# Fitting a nanobody to a plant 5-formyltetrahydrofolate cyclo-ligase

An arginine stands out at this site, reaching from a target loop to hydrogen-bond with the backbone of both CDR1 and CDR3 of the starting nanobody. It belongs to 5-formyltetrahydrofolate cyclo-ligase from flowering plants (Mesangiospermae). All structures and outcomes here are computed, and none has been measured in an experiment.

Target sequence: MMNNTNQEQQQQNQLQDAHLEDDEIQRLVLEAPWFRSCQRLCAYISCSVLREVDTAKVLAESLANPAEDGNLQMRKKLYVPRVEDKNRNMRMLNISRLDDLIANSMDILEPAPVDGDGNEREDVMQANDPVDLFILPGLAFDRSGRRLGRGGGYYDNLLTNYKALAEARNWKQPLLVALSYSVQIVDEESISVTPSDVPVDALVSPSGVIPISSVALERMTV

Starting nanobody (VHH, 119 residues): EVQLVESGGGLVQPGGSLTLSCAASGSTSGIDVMAWYRQAPGKKRELVAGINILGLASYMDSVKGRFTISRDNAKNSVYLQMNSLRAEDTAVYYCAADTADGPIFFDYWGQGTLVTVSS

Computed backbone of the complex, before any changes:
């Protein structure tokens, strides 16, 4: 067992390393043409205690008004997750401000189902225009786009349903981009998949944007 | 179908140390995140520390540097080493486990173990 001082130094080193990776990963997203041009996106709300790549800057930029110097872009529409129950039911709900997020009984941020005026928040499945981009978390990823999962999880269920909706509407499918710490990228033989797993199109890590699928290779290499 | 059993709570003086343990049994192959929550009398339950299956750990600010979460995947167990304990650390500590792929949602909870820090 490490003594108290060694434990403190180890924790501080891990936090500093993750903080540096968080900043670089978010910078890569914010500077990417595929993020800048996207008009409608789904993104997760990072939970600092559970060490997923931080999304605070991505969420803030997605909600920011465009620069006033000519209104070259419209403000993006951002959808974020709310878990409805343990039966894999999750909705992606539109928010307009970071203050729309409240901590639930598990101390995890989520949008309330109605806004301050009592109106139900738009669910991404009810939107009239296609989603351009999903920003996804995960436990581990490989360079073939596999995510460590159990199949039929919240995101696999959501993505399966959304892909079916987009197909029925004859919409372009969204780009599926995962944010990954360096330690979360593992060798390809390390991840087993099931038929219900939905792979990602690309990874963003501190080392760069890693397009994986043919869709990502086409849409990300301008 | 996962059962979580905490142990290691007790009475300790300020500045002292305790190690909490949580053993998972049942259908444990899908457990991803394990976490420690605490609830003091009259207060909301708060997330103290979490650790995922890869060993990535994080902590609430007030315990950073004093508490260390660790896990032994072979034993399906998670531990919380609590050092430099303070009166405000007095609470019932709960182990929780998340088996869902997605936003964190803790499906399973233990019964809790009481930690009392008192001179």
């Amino acid at each position: 067992m490490m003594n108290n001082t060694n434990q403190e130094q180890q924790q501080q080193n891990q936090l500093q390393d993750a903080h540096l990776e968080d900043d670089e990963i978010q910078r890569l997203v914010l500077e990417a043409p595929w993020f800048r041009s996207c008009q409608r996106l789904c993104a997760y709300i990072s939970c600092s205690v559970l060490r997923e790549v931080d999304t605070a800057k991505v969420l803030a930029e997605s909600l920011a008004n465009p620069a006033e110097d000519g209104n070259l872009q419209m403000r993006k529409k951002l959808y974020v997750p709310r878990v409805e129950d343990k039966n894999r039911n999750m909705r992606m709900l539109n928010i307009s401000r970071l203050d729309d997020l409240i901590a639930n009984s598990m101390d995890i941020l989520e949008p309330a189902p109605v806004d301050g005026d009592g109106n139900e928040r738009e669910d991404v499945m009810q939107a009239n225009d296609p989603v351009d981009l999903f920003i996804l978390p995960g436990l581990a990823f490989d360079r073939s786009g596999r995510r460590l999962g159990r199949g039929g999880g919240y995101y696999d269920n959501l993505l399966t349903n959304y892909k079916a909706l987009a197909e029925a509407r004859n919409w372009k499918q969204p780009l599926l981009v995962a944010l990954s710490y360096s330690v979360q990228i593992v060798d390809e033989e390390s991840i087993s998949v099931t038929p219900s797993d939905v792979p990602v199109d690309a990874l963003v890590s501190p080392s760069g944007v890693i397009p994986i699928s043919s869709v990502a290779l086409e849409r990300m290499t301008v | 179908e996962v059962q979580l059993v905490e142990s290691g709570g007790g009475l300790v003086q300020p500045g002292g140390s305790l190690t909490l343990s949580c053993a998972a049994s049942g259908s444990t192959s899908g457990i991803d995140v394990m976490a420690w929550y605490r609830q003091a009398p009259g207060k909301k339950r708060e997330l103290v520390a979490g650790i995922n299956i890869l060993g990535l750990a994080s902590y609430m600010d007030s315990v950073k540097g004093r508490f260390t979460i660790s896990r032994d995947n072979a034993k399906n167990s998670v531990y919380l080493q609590m050092n430099s304990l303070r009166a405000e650390d007095t609470a019932v500590y709960y182990c929780a486990a998340d088996t869902a792929d997605g936003p964190i949602f803790f499906d399973y909870w233990g019964q809790g173990t009481l930690v009392t820090v008192s001179s």

Numbering runs sequentially along each chain and follows no antibody scheme. The arginine is target Arg150. Elsewhere, the binder's CDR2 lies along the target loop from Ser48 to Arg51, while CDR3 meets a largely nonpolar surface that includes target Val83, Met90, Met106 and Tyr154.

## CDR2 and the target loop around Val49

Y59T replaces a CDR2 tyrosine that rests against target Gln11 and hydrogen-bonds to it. The predicted effect on binding is favorable relative to the start, and the replacement is carried forward. Thr59 gives up Gln11 and only grazes target Val49, while binder Phe105 loses contact with target Asp85. These losses do not explain the gain, but they suggest that the tyrosine's hold on Gln11 is dispensable.

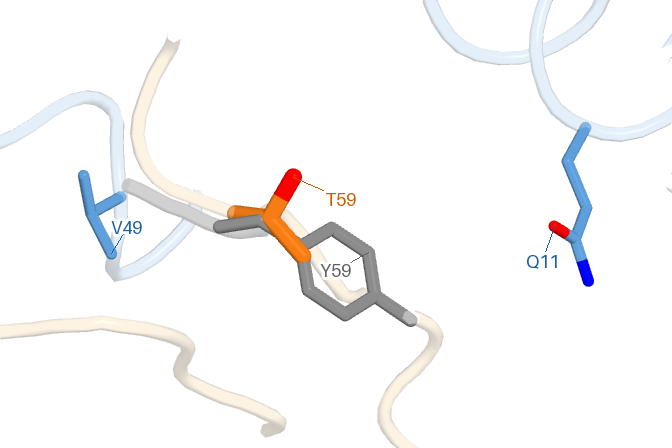
Y59T is shown with the old side chain in gray, the new one in orange, and target Gln11 and Val49 in blue. Dashes in these pictures mark polar contacts in a single prediction; the description keeps to bonds found in a majority of the models.

S58F puts an aromatic ring in place of the neighboring serine, which sits against target Val49. In our computational screen, it is predicted to weaken binding greatly compared with the Y59T design. Phe58 contacts target Val49, Leu50 and Arg51, but binder Leu47 leaves Leu50, and the backbones of binder Gly30 and Thr99 lose their hydrogen bonds to target Arg150. The ring may act as a wedge, gaining local contact at the expense of the wider fit.

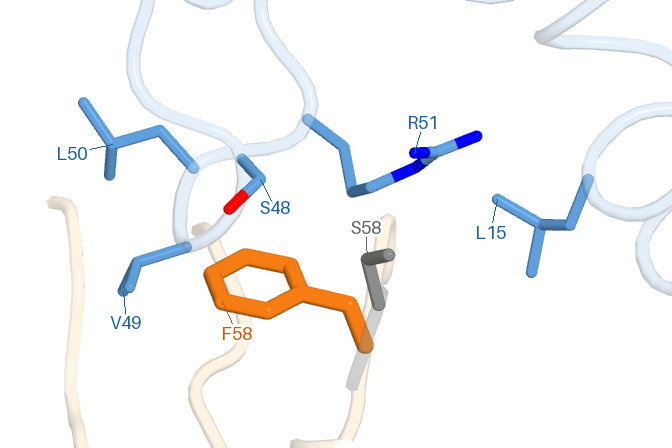
S58F is shown with target Leu15, Ser48, Val49, Leu50 and Arg51.

G50W introduces tryptophan at a CDR2 glycine that lightly brushes target Val49 and Leu50. In the model, this variant looks like a far worse binder than the best design so far. It cannot be placed reliably on the target, so its contacts are unknown. There is probably too little room for an indole ring.

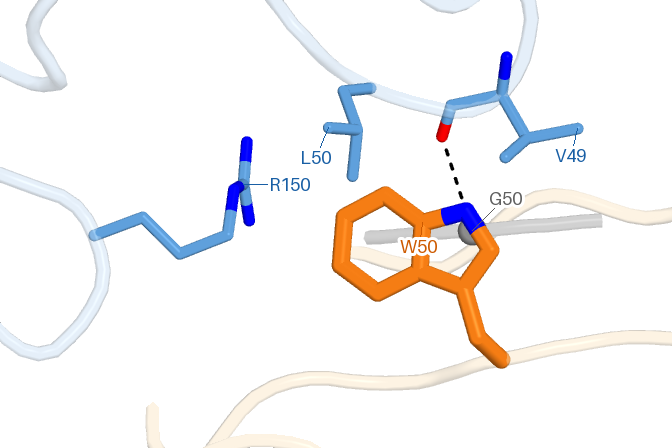
G50W is shown with target Val49, Leu50 and Arg150.

S58Y exchanges binder Ser58, still lying against target Val49, for tyrosine. The computed effect on binding is strongly detrimental. No dependable arrangement of the complex emerges. Since phenylalanine also fares badly here, the bulk of the ring is a likelier cause than the tyrosine hydroxyl.

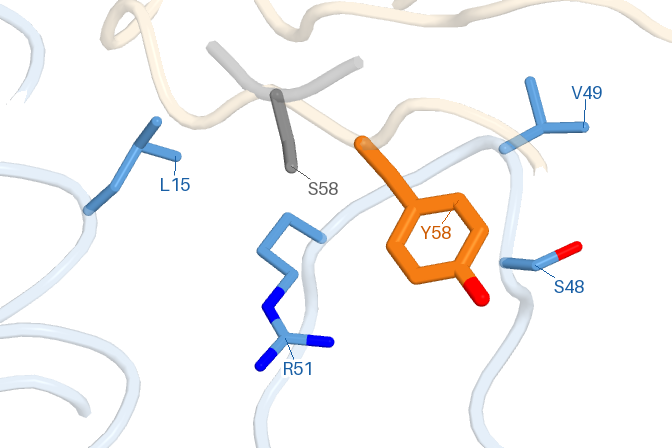
S58Y is shown with target Leu15, Ser48, Val49 and Arg51.

A57V enlarges a CDR2 alanine that makes faint contact with target Leu15 and Arg51. The replacement is predicted to weaken binding and is set aside. Val57 only skims target Gln11 and Leu15, and binder Thr99 loses its backbone hydrogen bond to target Arg150. The branched side chain may disturb the nanobody's seating without burying useful surface in return.

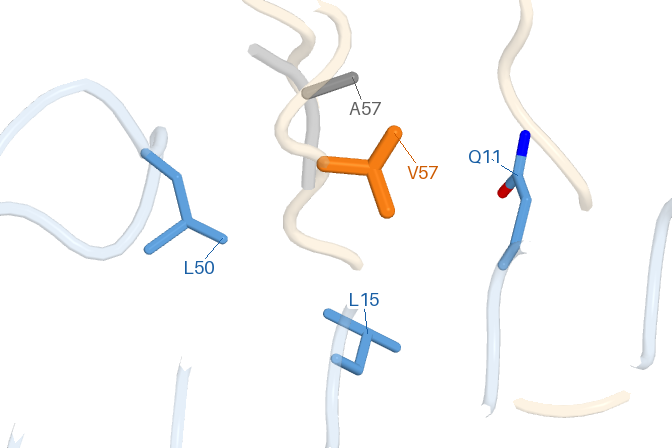
A57V is shown with target Gln11, Leu15 and Leu50.

L56T substitutes a shorter, more polar residue for a CDR2 leucine nestled against target Arg51 and Val183. The modelled variant looks like a much worse binder than the best design so far. Thr56 keeps Arg51 but loses Val183, and the nanobody shifts. Binder Asp101 gains a hydrogen bond to the backbone of target Tyr154, while binder Gly30 and Thr99 release target Arg150 and binder Leu47 leaves target Leu50. Leucine's nonpolar reach probably helps fix the binder's orientation.

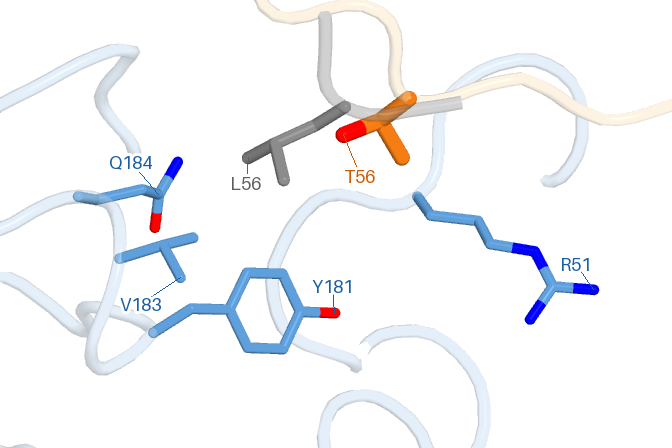
L56T is shown with target Arg51, Tyr181, Val183 and Gln184.

G50K places a long, positively charged side chain where binder Gly50 just reaches target Val49 and Leu50. Its predicted effect on binding is severely detrimental, so the best design so far still carries only Y59T. The model finds no trustworthy placement for this variant. Lysine and tryptophan differ in chemistry but are both large, which points to crowding, and burying a charge could add to the cost.

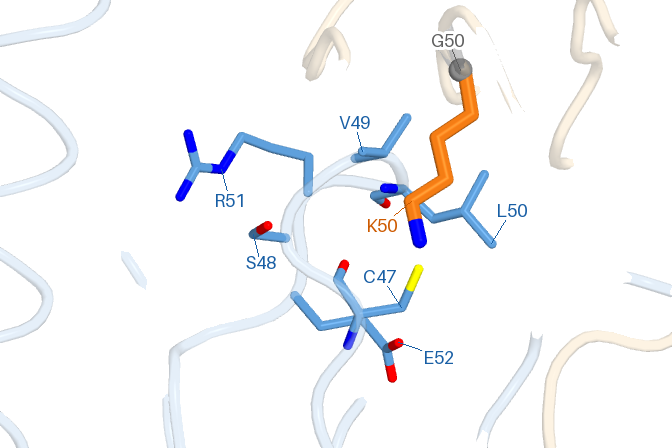
G50K is laid onto the earlier design's pose, with target Cys47, Ser48, Val49, Leu50, Arg51 and Glu52.

## CDR3 and CDR2, from target Tyr154 to Val49

F105V trims a CDR3 phenylalanine that lies against target Val83, Lys86 and Met106. In our screen, it is predicted to strengthen binding, and it joins Y59T. Val105 keeps Val83 and Met106 and trades Lys86 for target Tyr154. The backbone of binder Ala100 gains a hydrogen bond to target Arg88, and binder Asp101 settles against target Arg150 and bonds to its backbone. Binder Pro103 and Ile104 lose target Pro81 and Ile108, respectively. A compact hydrophobic residue may let CDR3 reseat while still covering this nonpolar patch.

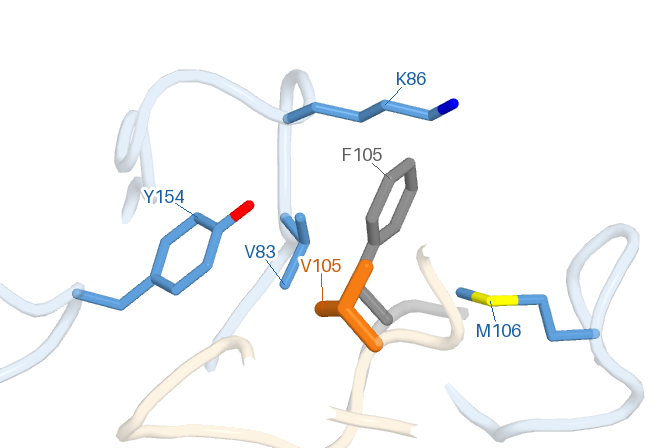
F105V is shown with target Val83, Lys86, Met106 and Tyr154.

S58G removes the serine side chain that CDR2 holds against target Val49. By prediction, the variant looks like a better binder than the best design so far, and Gly58 is kept. It makes only glancing contact with target Ser48, Val49 and Arg51, and the bond from binder Ala100 to target Arg88 disappears. No added interaction accounts for the gain. Taken with the aromatic variants, the result suggests that this stretch of CDR2 needs clearance to approach the target loop.

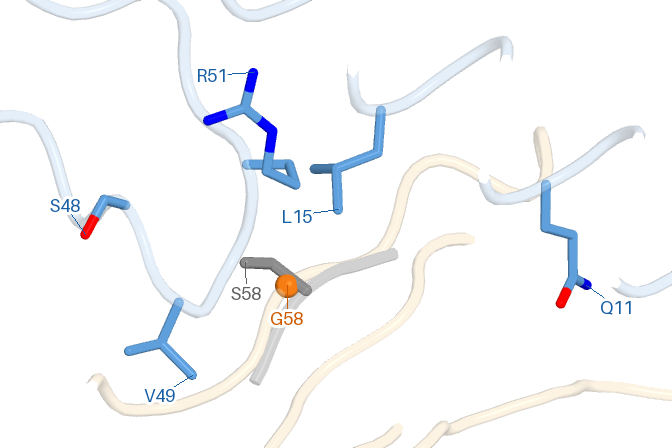
S58G is shown with target Gln11, Leu15, Ser48, Val49 and Arg51.

D98G replaces a CDR3 aspartate that has no persistent contact with the target. The computed effect on binding is favorable, making Y59T/F105V/S58G/D98G the best design so far. Gly98 has no lasting contact either. Binder Asp101, however, gains a salt bridge to target Arg88 while losing its contact with target Gly149 and its hydrogen bond to the backbone of target Gly151. Binder Ala100 also leaves target Tyr154. The benefit appears indirect, perhaps because a more flexible, less acidic loop can present Asp101 to the arginine.

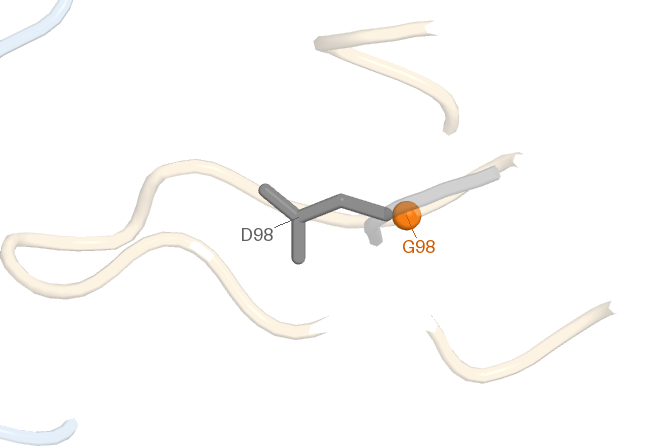
D98G is shown with no target residue close enough to be drawn.

I104G strips the side chain from a CDR3 isoleucine that leans on target Leu50 and Glu52. The replacement is predicted to leave binding about unchanged, and Ile104 stays. Gly104 merely brushes target Leu50, Met106 and Ile108, and binder Pro103 loses target Tyr154 and Tyr155. In exchange, backbone hydrogen bonds link binder Gly50 to target Val49 and binder Asp101 to target Tyr154, and binder Leu54 reaches target Leu139. These gains plausibly offset the lost packing.

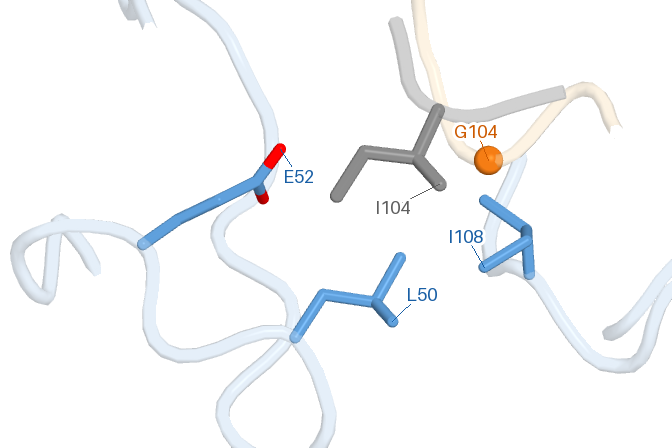
I104G is shown with target Leu50, Glu52 and Ile108.

## CDR1 at target Arg150, and the CDR2 face

G30W adds a large ring at the CDR1 glycine whose backbone hydrogen-bonds to target Arg150. In the model, the variant looks like neither a better nor a worse binder than the best design so far, and it is not adopted. Trp30 loses the bond and retains only slight contact with Arg150, while binder Asp101 and target Tyr154 form a hydrogen bond between their backbones. The new bond may compensate for the old.

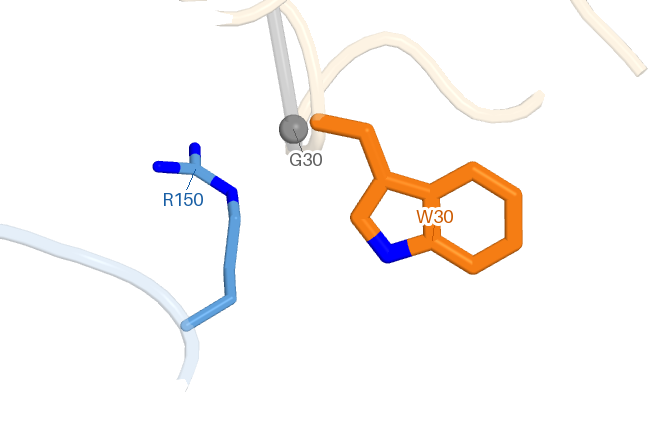
G30W is shown with target Arg150.

G58T puts a branched side chain on binder Gly58, which lightly meets target Ser48, Val49 and Arg51. The predicted effect on binding is detrimental, so glycine remains. Thr58 presses against Val49 and Arg51, but binder Ala57 loses its backbone hydrogen bond to Arg51. The backbone bond to target Arg150 also moves from binder Gly30 to Ser29. Added bulk at position 58 seems to keep the CDR2 backbone from its preferred fit.

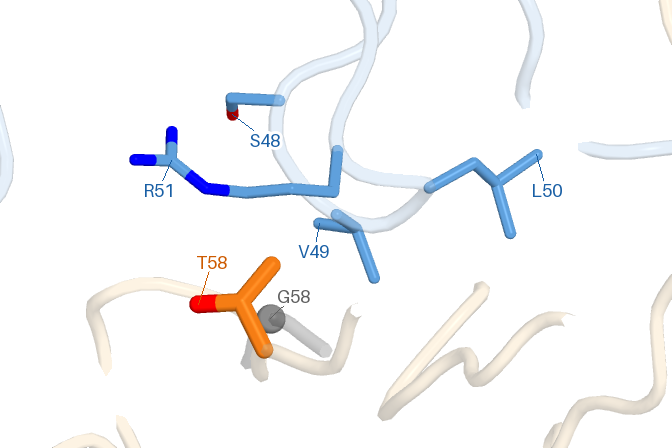
G58T is shown with target Ser48, Val49, Leu50 and Arg51.

G55I introduces a hydrophobic side chain at a CDR2 glycine in marginal contact with target Leu15. Our screen predicts essentially unchanged binding, and Gly55 is retained. Ile55 finds no stable partner on the target, although the backbone of binder Ser29 gains a hydrogen bond to target Arg150. The isoleucine probably points away from the interface, where its size matters little.

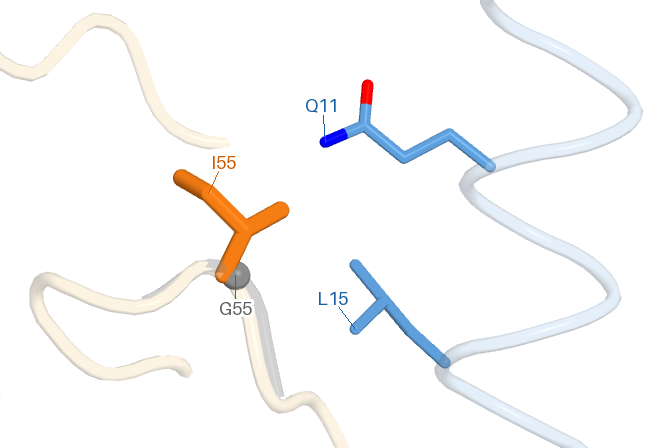
G55I is shown with target Gln11 and Leu15.

## The whole interface

The best design overall is S58G/Y59T/D98G/F105V. It is predicted to bind far better than the start, and its interface is modelled with confidence.

Final sequence: EVQLVESGGGLVQPGGSLTLSCAASGSTSGIDVMAWYRQAPGKKRELVAGINILGLAGTMDSVKGRFTISRDNAKNSVYLQMNSLRAEDTAVYYCAAGTADGPIVFDYWGQGTLVTVSS

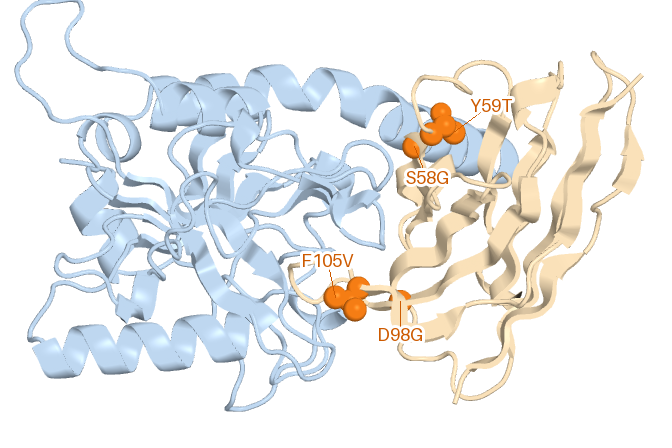
The final complex is shown with the target in pale blue, the binder in pale orange, and the side chains that differ from the start as orange spheres.

The predictions favor a binder that combines nonpolar anchors with small residues where the chains come close. In CDR2, they favor leucine at position 56, reaching target Arg51, Val183 and Gln184, along with glycine at 50 and 58, alanine at 57 and threonine over tyrosine at 59. In CDR3, they favor a compact valine at 105 against target Tyr154, and glycine at 98, which accompanies a salt bridge from binder Asp101 to target Arg88.

Other positions support the modelled interface but are untested by replacement. Binder Pro103 sits among target Val83, Met90, Tyr154 and Tyr155, while binder Tyr37, Leu47 and Phe106 together cover target Val49, Leu50 and Met106. Binder Asp32 supplies a negative charge to target Arg150.

Binder positions 30, 55 and 104 tolerate the replacements tried, with no predicted gain. The changes to avoid, according to the predictions, are large side chains at 50, aromatic rings or threonine at 58, valine at 57, and a short polar residue in place of Leu56.